The starting design was a 65-residue, two-helix minibinder directed at a PEP-CTERM protein-sorting domain-containing protein from Betaproteobacteria. All structures and effects on binding described here came from computation rather than experiment.

Target sequence: MNTQTNPITARLPAAIGQTLKAALAATALAGLCASAQAQTANSVGFTPVNTSTEVGNSFSVQVRGTGFADTVIGGGFGFSYNPAVINLASISINRTVWEFAAGAGLHDPASGTVSDVYFASFNGVPPSATGFDIATLNFVAVAEGTSALTLTPSIDFPWVNTDVEVLSVSYGGGTVLVGAVPEPGTWASFGLGLLALLPVMRRRLRAA

Starting design: MLKNLSKEEKKELKEEVKELIYEFKGEMKEIKEEIEGASEEPKEEFEKFKQEMFKALMKLVRLVA

Backbone model:
């Protein structure tokens, strides 16, 4: 069925490198100010947005906030994943950032959903050009396939600033691609069959 | 009667919720200091209490937003 495909043998021709260098030089001169993108303020997303792994591996995805202009004292979220492809092993909220209170919410493993993850800092989490950490989601890949990752708001735990004003937050999505563990190729199975024949041939005493 | 409140009444209620949150922060700090030398069981009970009260406060924030 499956033949072993060796993607490492796919090499780029050297002629492509010269054309790429010219294109990159021209692009650099034109693109001085990709402005910071009048940017979706108060954003929460996955980091990395896209994960590739293989069945049996553990991996982590971070939830981070970016573009908040206010000092934040608390918030919440939910998320979903495809439980046929990945399992959630644990949620770790960054208690250095969210020192006052935190909870991992309600996890339904059958539907692959978590609701009402919450966190608070009464010290306040100030605006930051690089954003802030919220949580690490620890998963295990359990089957080949693709899982979407979706963030959802928490109705019970709105995002609030130091004036106890509720903030409007935009949520990003993500993906996890789970590949199979590489197996010996089908020709390797044929080779194993040939090896199994060697004892029979040796008994005929020809190779001895 | 929350759904029939005037703008001014909602603003006043929001300010009362803000004050309650600040008082809660102060109360939780004082209790933490009082139990600082206690065993681990009272500290675990305090964390649970703090989390449940915080959940309740956030429901109030949602209602007055």
């Amino acid at each position: 069925m499956n033949t072993q495909t060796n993607p490492i043998t796919a090499r780029l021709p050297a002629a492509i490198g010269q054309t790429l260098k010219a294109a990159l030089a021209a692009t650099a001169l034109a693109g001085l100010c990709a402005s910071a993108q009048a940017q979706t303020a108060n954003s929460v997303g996955f980091t990395p947005v896209n994960t590739s792994t293989e069945v049996g591996n553990s991996f982590s995805v971070q939830v981070r906030g970016t573009g908040f202009a206010d000092t934040v004292i608390g918030g919440g979220f939910g998320f979903s994943y495809n439980p046929a492809v990945i399992n959630l092993a644990s949620i770790s909220i960054n208690r250095t950032v969210w020192e006052f209170a935190a909870g991992a919410g309600l996890h339904d493993p059958a539907s692959g959903t978590v609701s009402d993850v919450y966190f608070a800092s009464f010290n306040g989490v100030p605006p930051s050009a690089t954003g802030f950490d919220i949580a690490t989601l620890n998963f295990v890949a359990v089957a080949e396939g693709t899982s979407a990752l979706t963030l959802t708001p928490s109705i019970d735990f709105p995002w609030v600033n130091t004036d106890v004003e509720v903030l409007s937050v935009s949520y990003g999505g993500g993906t996890v691609l789970v590949g199979a563990v590489p197996e010996p190729g089908t020709w390797a199975s044929f080779g194993l069959g040939l090896l199994a024949l060697l004892p029979v041939m040796r008994r005929r005493l020809r190779a001895a | 009667m929350l759904k029939n409140l005037s703008k001014e009444e909602k603003k006043e209620l929001k300010e009362e919720v803000k004050e309650l949150i600040y008082e809660f922060k102060g109360e939780m700090k004082e209790i933490k200091e009082e139990i600082e030398g206690a065993s681990e069981e009272p500290k675990e009970e305090f964390e649970k209490f703090k989390q449940e009260m915080f959940k309740a406060l956030m429901k109030l924030v949602r209602l007055v937003a």

The binder lay across a set of target strands and loops rich in aromatic residues. From its first helix, K18 and I21 met target V164, while F24, K25 and M28 lay against target F100 and F122. From its second, K50 and Q51 hydrogen-bonded to the target backbone at F100 and A102, and F54 rested on target Y118, A120 and F122. Further along, binder M58, V61 and R62 met target F157, V160 and D156, respectively. Each candidate was made from the best design so far, termed the parent, and compared with it.

## Candidate 1: positions 21, 47 and 58

For the I21->K/E47->Q/M58->S variant, the predicted strength of binding fell. In the parent, I21 had covered target V164 and M58 target F157, while E47 only grazed target R95 and F100. The candidate could not be placed reliably. Trading two hydrophobic side chains for polar ones may have been costly, but no single replacement could be blamed.

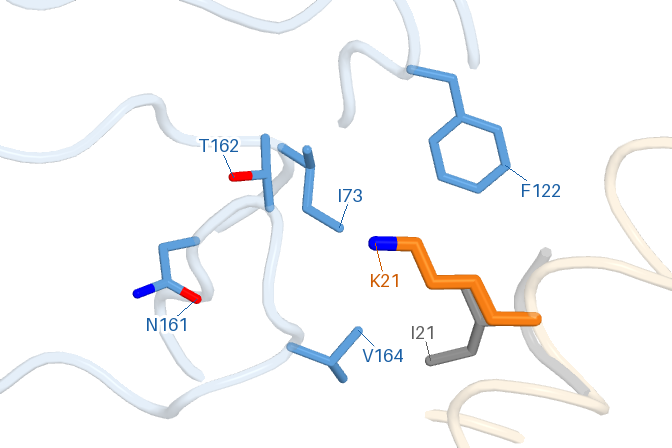
I21->K overlaid on the parent's pose near target I73, F122 and V164, with the old side chain gray, the new one orange and target residues blue. The close-ups each come from a single predicted structure, whose polar contacts are dashed; the description keeps to bonds found in a majority of the models.

## Candidate 2: position 18

With K18->R, the binder was predicted to hold about as tightly as the parent. Arginine kept the positive charge and the contacts with target D163 and V164, adding a hydrogen bond to the D163 backbone as the pose shifted. This brought no evident advantage, and lysine stayed.

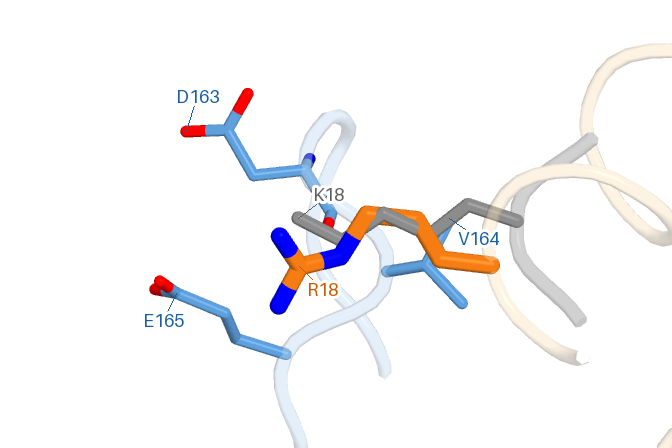
K18->R beside target D163, V164 and E165.

## Candidate 3: position 54

Under F54->Y, the modelled interface became much stronger. Tyrosine preserved the contacts with target Y118, A120 and F122 and also reached target F157. Elsewhere, binder L57 settled against target F122 and binder R62 against target D156, while binder F24 drew away from target F100 and F122. The slightly longer side chain probably spanned this aromatic patch more completely. This candidate became the parent.

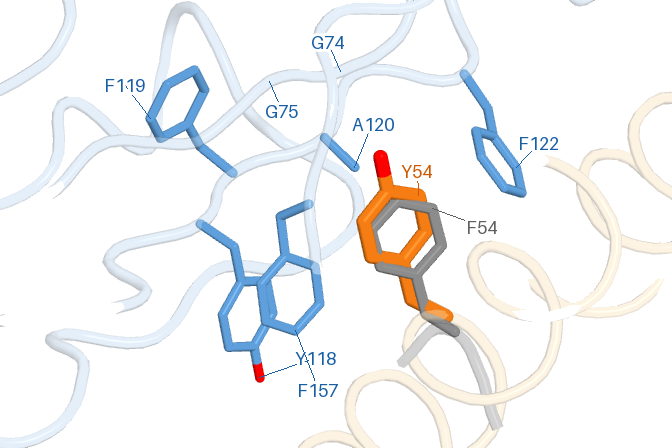
F54->Y among target Y118, A120, F122 and F157.

## Candidate 4: positions 47, 51 and 64

Introduced into this binder, E47->Y/Q51->W/V64->W was a large predicted setback. In the parent, E47 formed a salt bridge with target R95, Q51 bonded to the backbone of target A102, and V64 brushed target V164. No dependable pose emerged. Lost polar pairing and crowding by three large rings were both plausible causes.

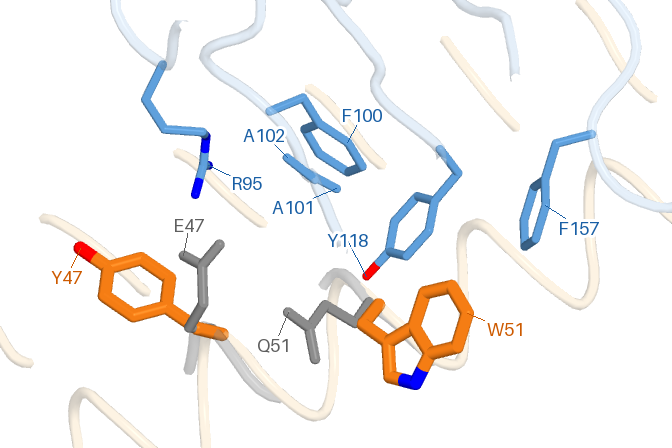
Q51->W and E47->Y near target R95, F100, A102 and Y118.

## Candidate 5: positions 24, 47 and 53

For F24->W/E47->Y/M53->F, computed binding held steady. Y47 gave up the salt bridge but lay against target R95 and bonded to the backbone of target A102. F53 added target F122 to methionine's contact with target F100, and W24 remained at the fringe of F122. The parent was kept. Tolerance of Y47 here suggested that the tryptophans had been the greater problem in candidate 4.

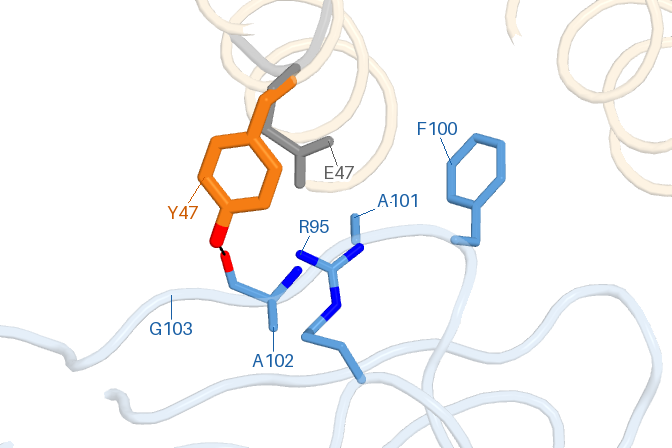
E47->Y beside target R95, F100 and A102.

## Candidate 6: positions 50, 54 and 55

According to the model, binding after K50->R/Y54->H/K55->M declined. R50 reproduced lysine's backbone bond to target F100 and its closeness to the like-charged target R95. H54 gained target F100 and A101 but lost F122, and M55 kept target F157 but lost Y118. Poorer coverage of the aromatic patch was a possible explanation, although the effects could not be separated.

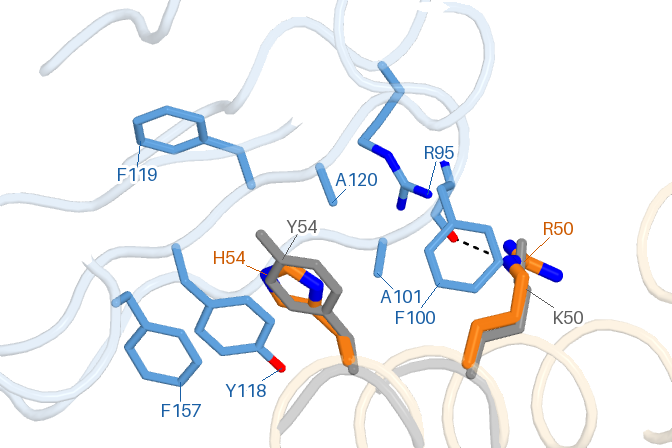
Y54->H and K50->R among target R95, F100, Y118 and F157.

## Candidate 7: position 64

For the V64->I variant, the predicted strength of binding grew. Valine, near the end of the second helix, had only skimmed target V164, and isoleucine made no consistent target contact, so the contacts did not explain the gain. Isoleucine's somewhat greater preference for helices may have helped. The replacement was carried forward.

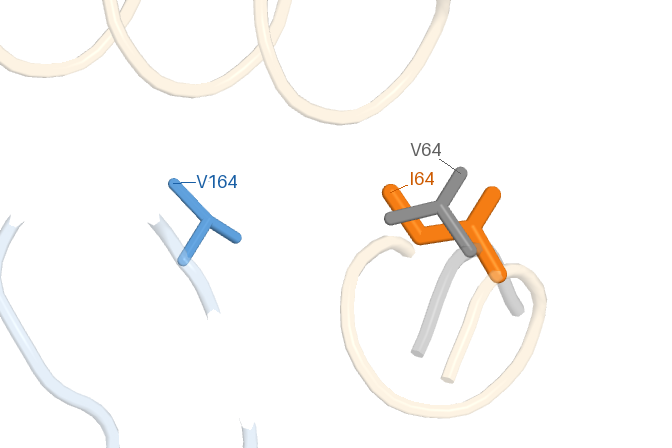
V64->I near target V164.

## Candidate 8: position 54

Y54->V was predicted to leave the binder looser than the parent. Valine retained target Y118 and A120 and picked up F100, but reached neither F122 nor F157; binder M58 gained a contact with target V160. Of the residues tried at position 54, only tyrosine touched both F122 and F157, which supported the inference that bridging them mattered.

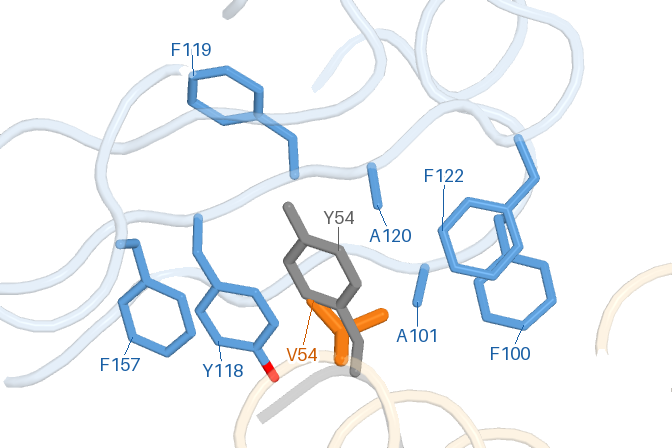
Y54->V among target F100, Y118, A120, F122 and F157.

## Candidate 9: positions 18, 50 and 58

Under K18->L/K50->N/M58->N, the modelled interface became much weaker. L18 still touched target D163 and V164 but could not form lysine's salt bridge to D163. N50 kept the backbone bond to target F100 without the charge near target R95, and N58 stayed on target F157 while bonding to the backbone of target D156. The pose moved: binder K14 left target V164 for D163 and E165, and binder R62 lost target P158. The new polar contacts apparently did not compensate for the lost charge pair and hydrophobic packing.

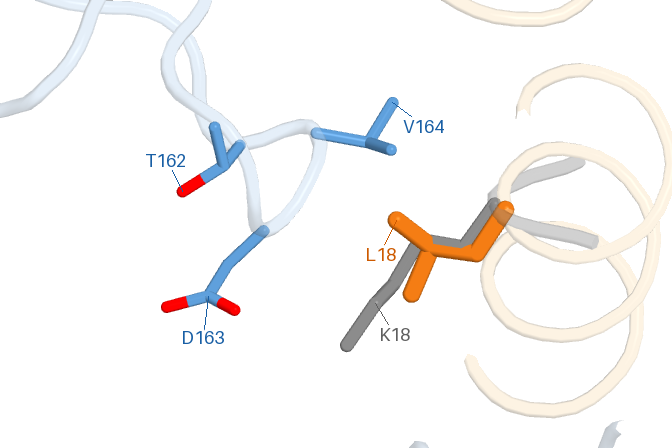
K18->L near target T162, D163 and V164, with the parent overlaid on the new pose.

## Candidate 10: positions 21, 51 and 54

Introduced together, I21->V/Q51->V/Y54->V amounted to a major predicted setback, and no reliable pose was found. All three replacements shortened side chains that had met the target, I21 at F122, Q51 at A102 and Y118, and Y54 across the aromatic patch. V54 alone had done less harm, so the other replacements probably added to the loss.

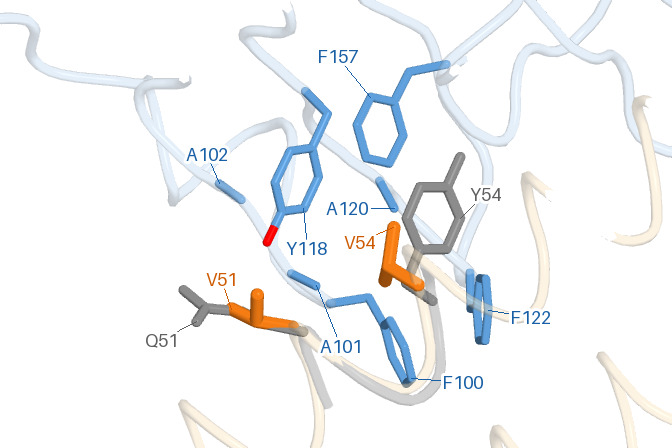
Y54->V and Q51->V overlaid on the parent's pose near target A102, Y118, F122 and F157.

## Candidate 11: position 61

For V61->L, computed binding was far lower. Leucine touched target V160 as well as valine's partner V164, but binder K14 lost target V164 and binder R62 lost target P158. The longer side chain may have propped this end of the binder away from the loop, so that a chemically conservative replacement disturbed a close fit.

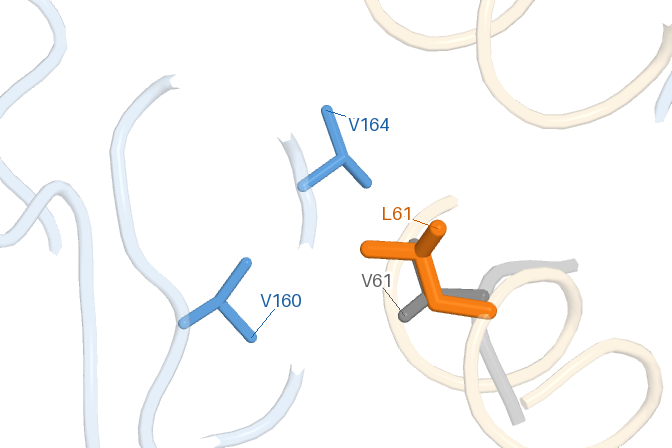
V61->L beside target V160 and V164, with the parent overlaid on the new pose.

## Candidate 12: position 58

In the model, binding after M58->N dropped sharply. Methionine had rested on target F157, whereas asparagine only grazed target D156, F157 and P158. The pose shifted, and binder Q51 lost its contact with target Y118. A flexible hydrophobic chain seemed to suit the F157 ring better than a short polar one, consistent with candidates 1 and 9.

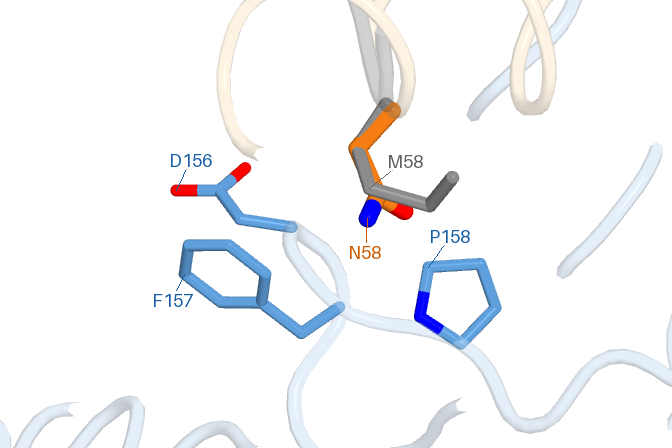
M58->N near target D156, F157 and P158, with the parent overlaid on the new pose.

## Candidate 13: position 51

For the Q51->L variant, the predicted strength of binding shrank greatly. Leucine lay against target Y118 and F157 but could not hydrogen-bond to the backbone of target A102. As the binder moved, its K25, E47 and M53 lost their contacts with target N123, R95 and F100, respectively. Glutamine's amide probably fixed the helix in position, a role that tryptophan and valine would also have filled poorly.

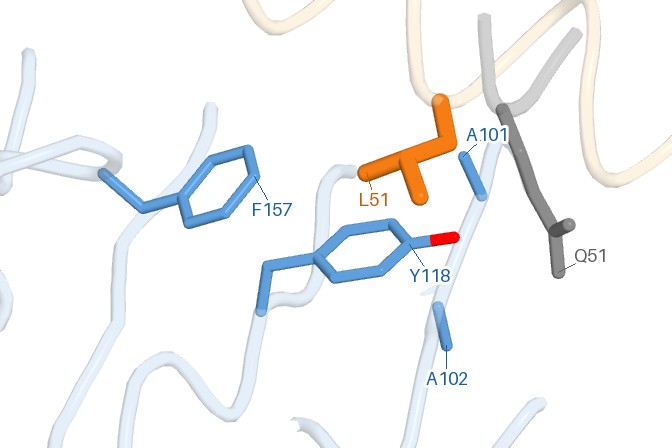
Q51->L among target A101, A102, Y118 and F157.

## Candidate 14: positions 28, 53 and 63

With M28->F/M53->T/L63->A, the binder was predicted to be tighter than the parent. F28 took over methionine's contact with target F100, T53 no longer touched that ring, and A63 brushed target A30 where leucine had made no lasting contact. Binder R62 exchanged its salt bridge with target D156 for a bond to that residue's backbone. Ring-to-ring packing at F100 may have helped, but no replacement was tested alone. All three passed into the new parent.

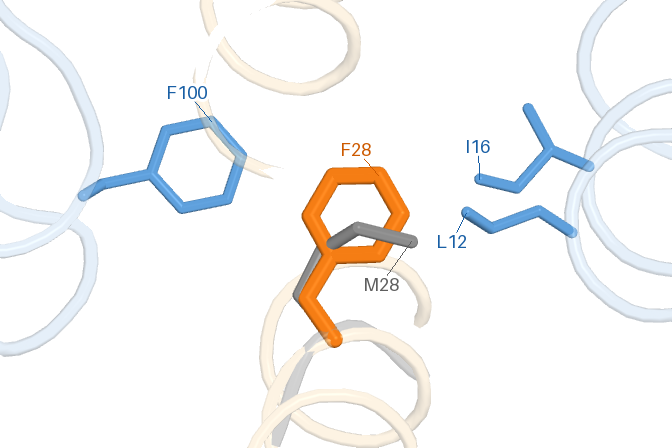
M28->F near target L12, I16 and F100, with the parent overlaid on the new pose.

## Candidate 15: position 45

Under E45->A, the modelled interface became neither stronger nor weaker. Neither side chain at this second-helix position engaged the target consistently, which probably explained why removing the charge mattered little. The parent was retained.

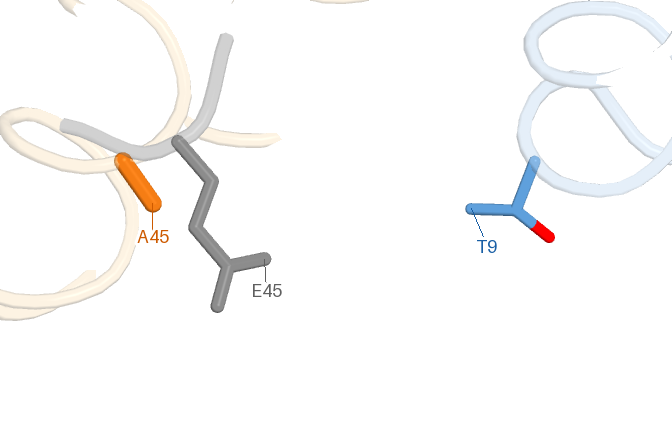
E45->A near target T9.

## Candidate 16: position 49

Introduced into this binder, F49->L was predicted to be neutral for binding. The position stayed hydrophobic and had no stable target contact before or after. The replacement was not adopted.

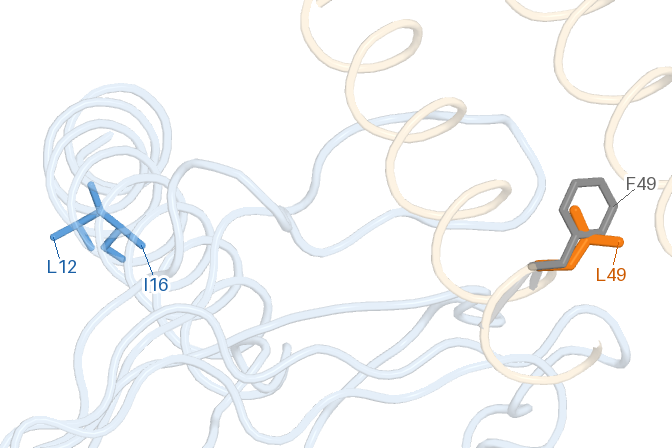
F49->L near target L12 and I16.

## Candidate 17: position 24

For F24->L, computed binding was about level with the parent, which was kept. Phenylalanine had leaned on target F122, and leucine only grazed it. Together with the tolerance of W24 in candidate 5, this suggested a peripheral contact.

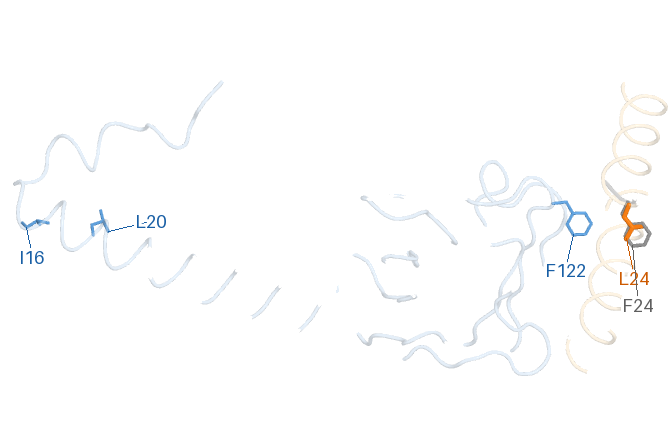
F24->L near target I16, L20 and F122.

## Candidate 18: position 31

According to the model, I31->V moved binding neither up nor down appreciably. Valine, in the first helix, touched target L12 where isoleucine had no regular partner, and binder A65 gained a backbone-to-backbone hydrogen bond with target S35. These outlying contacts apparently added little, and the parent stood.

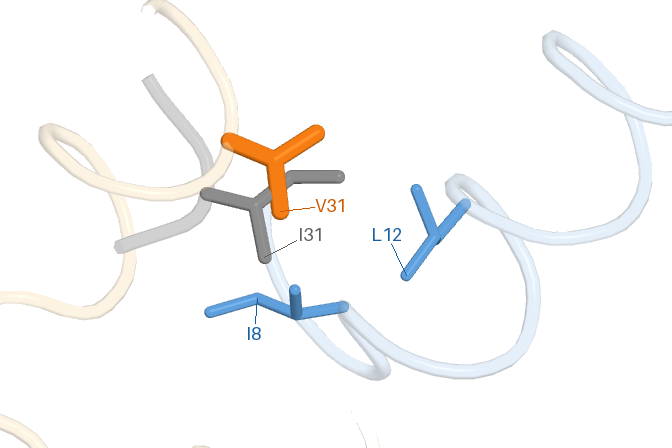
I31->V near target I8 and L12.

## The final design

The best design was candidate 14, which carried M28->F/M53->T/F54->Y/L63->A/V64->I. It was predicted to bind far better than the starting design, and its interface was modelled with confidence.

Final design: MLKNLSKEEKKELKEEVKELIYEFKGEFKEIKEEIEGASEEPKEEFEKFKQETYKALMKLVRAIA

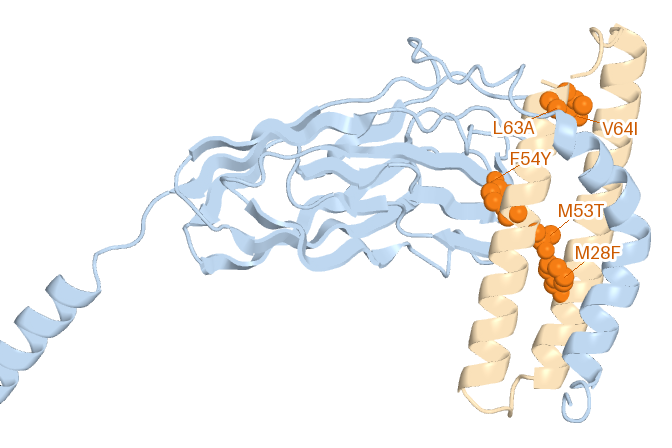
The final complex, with the target pale blue, the binder pale orange and side chains differing from the start shown as orange spheres.

The predictions favored an interface carried by the binder's second helix. Position 54 was best served by tyrosine, spanning target Y118, A120, F122 and F157. Position 51 called for glutamine's hydrogen bond to the backbone of target A102, position 58 for a hydrophobic chain such as methionine against target F157, and position 61 for compact valine beside target V160 and V164. Isoleucine was preferred at 64, for reasons the contacts did not reveal, and F28, T53 and A63 were supported only as a group. Binder position 18 accepted either lysine or arginine beside target D163, while 24, 31, 45 and 49 tolerated the replacements tried.

The predictions argued against shrinking position 54, removing the amide at 51, placing a short polar residue at 58 or enlarging 61. New contacts brought no predicted benefit when they came at the expense of this central fit.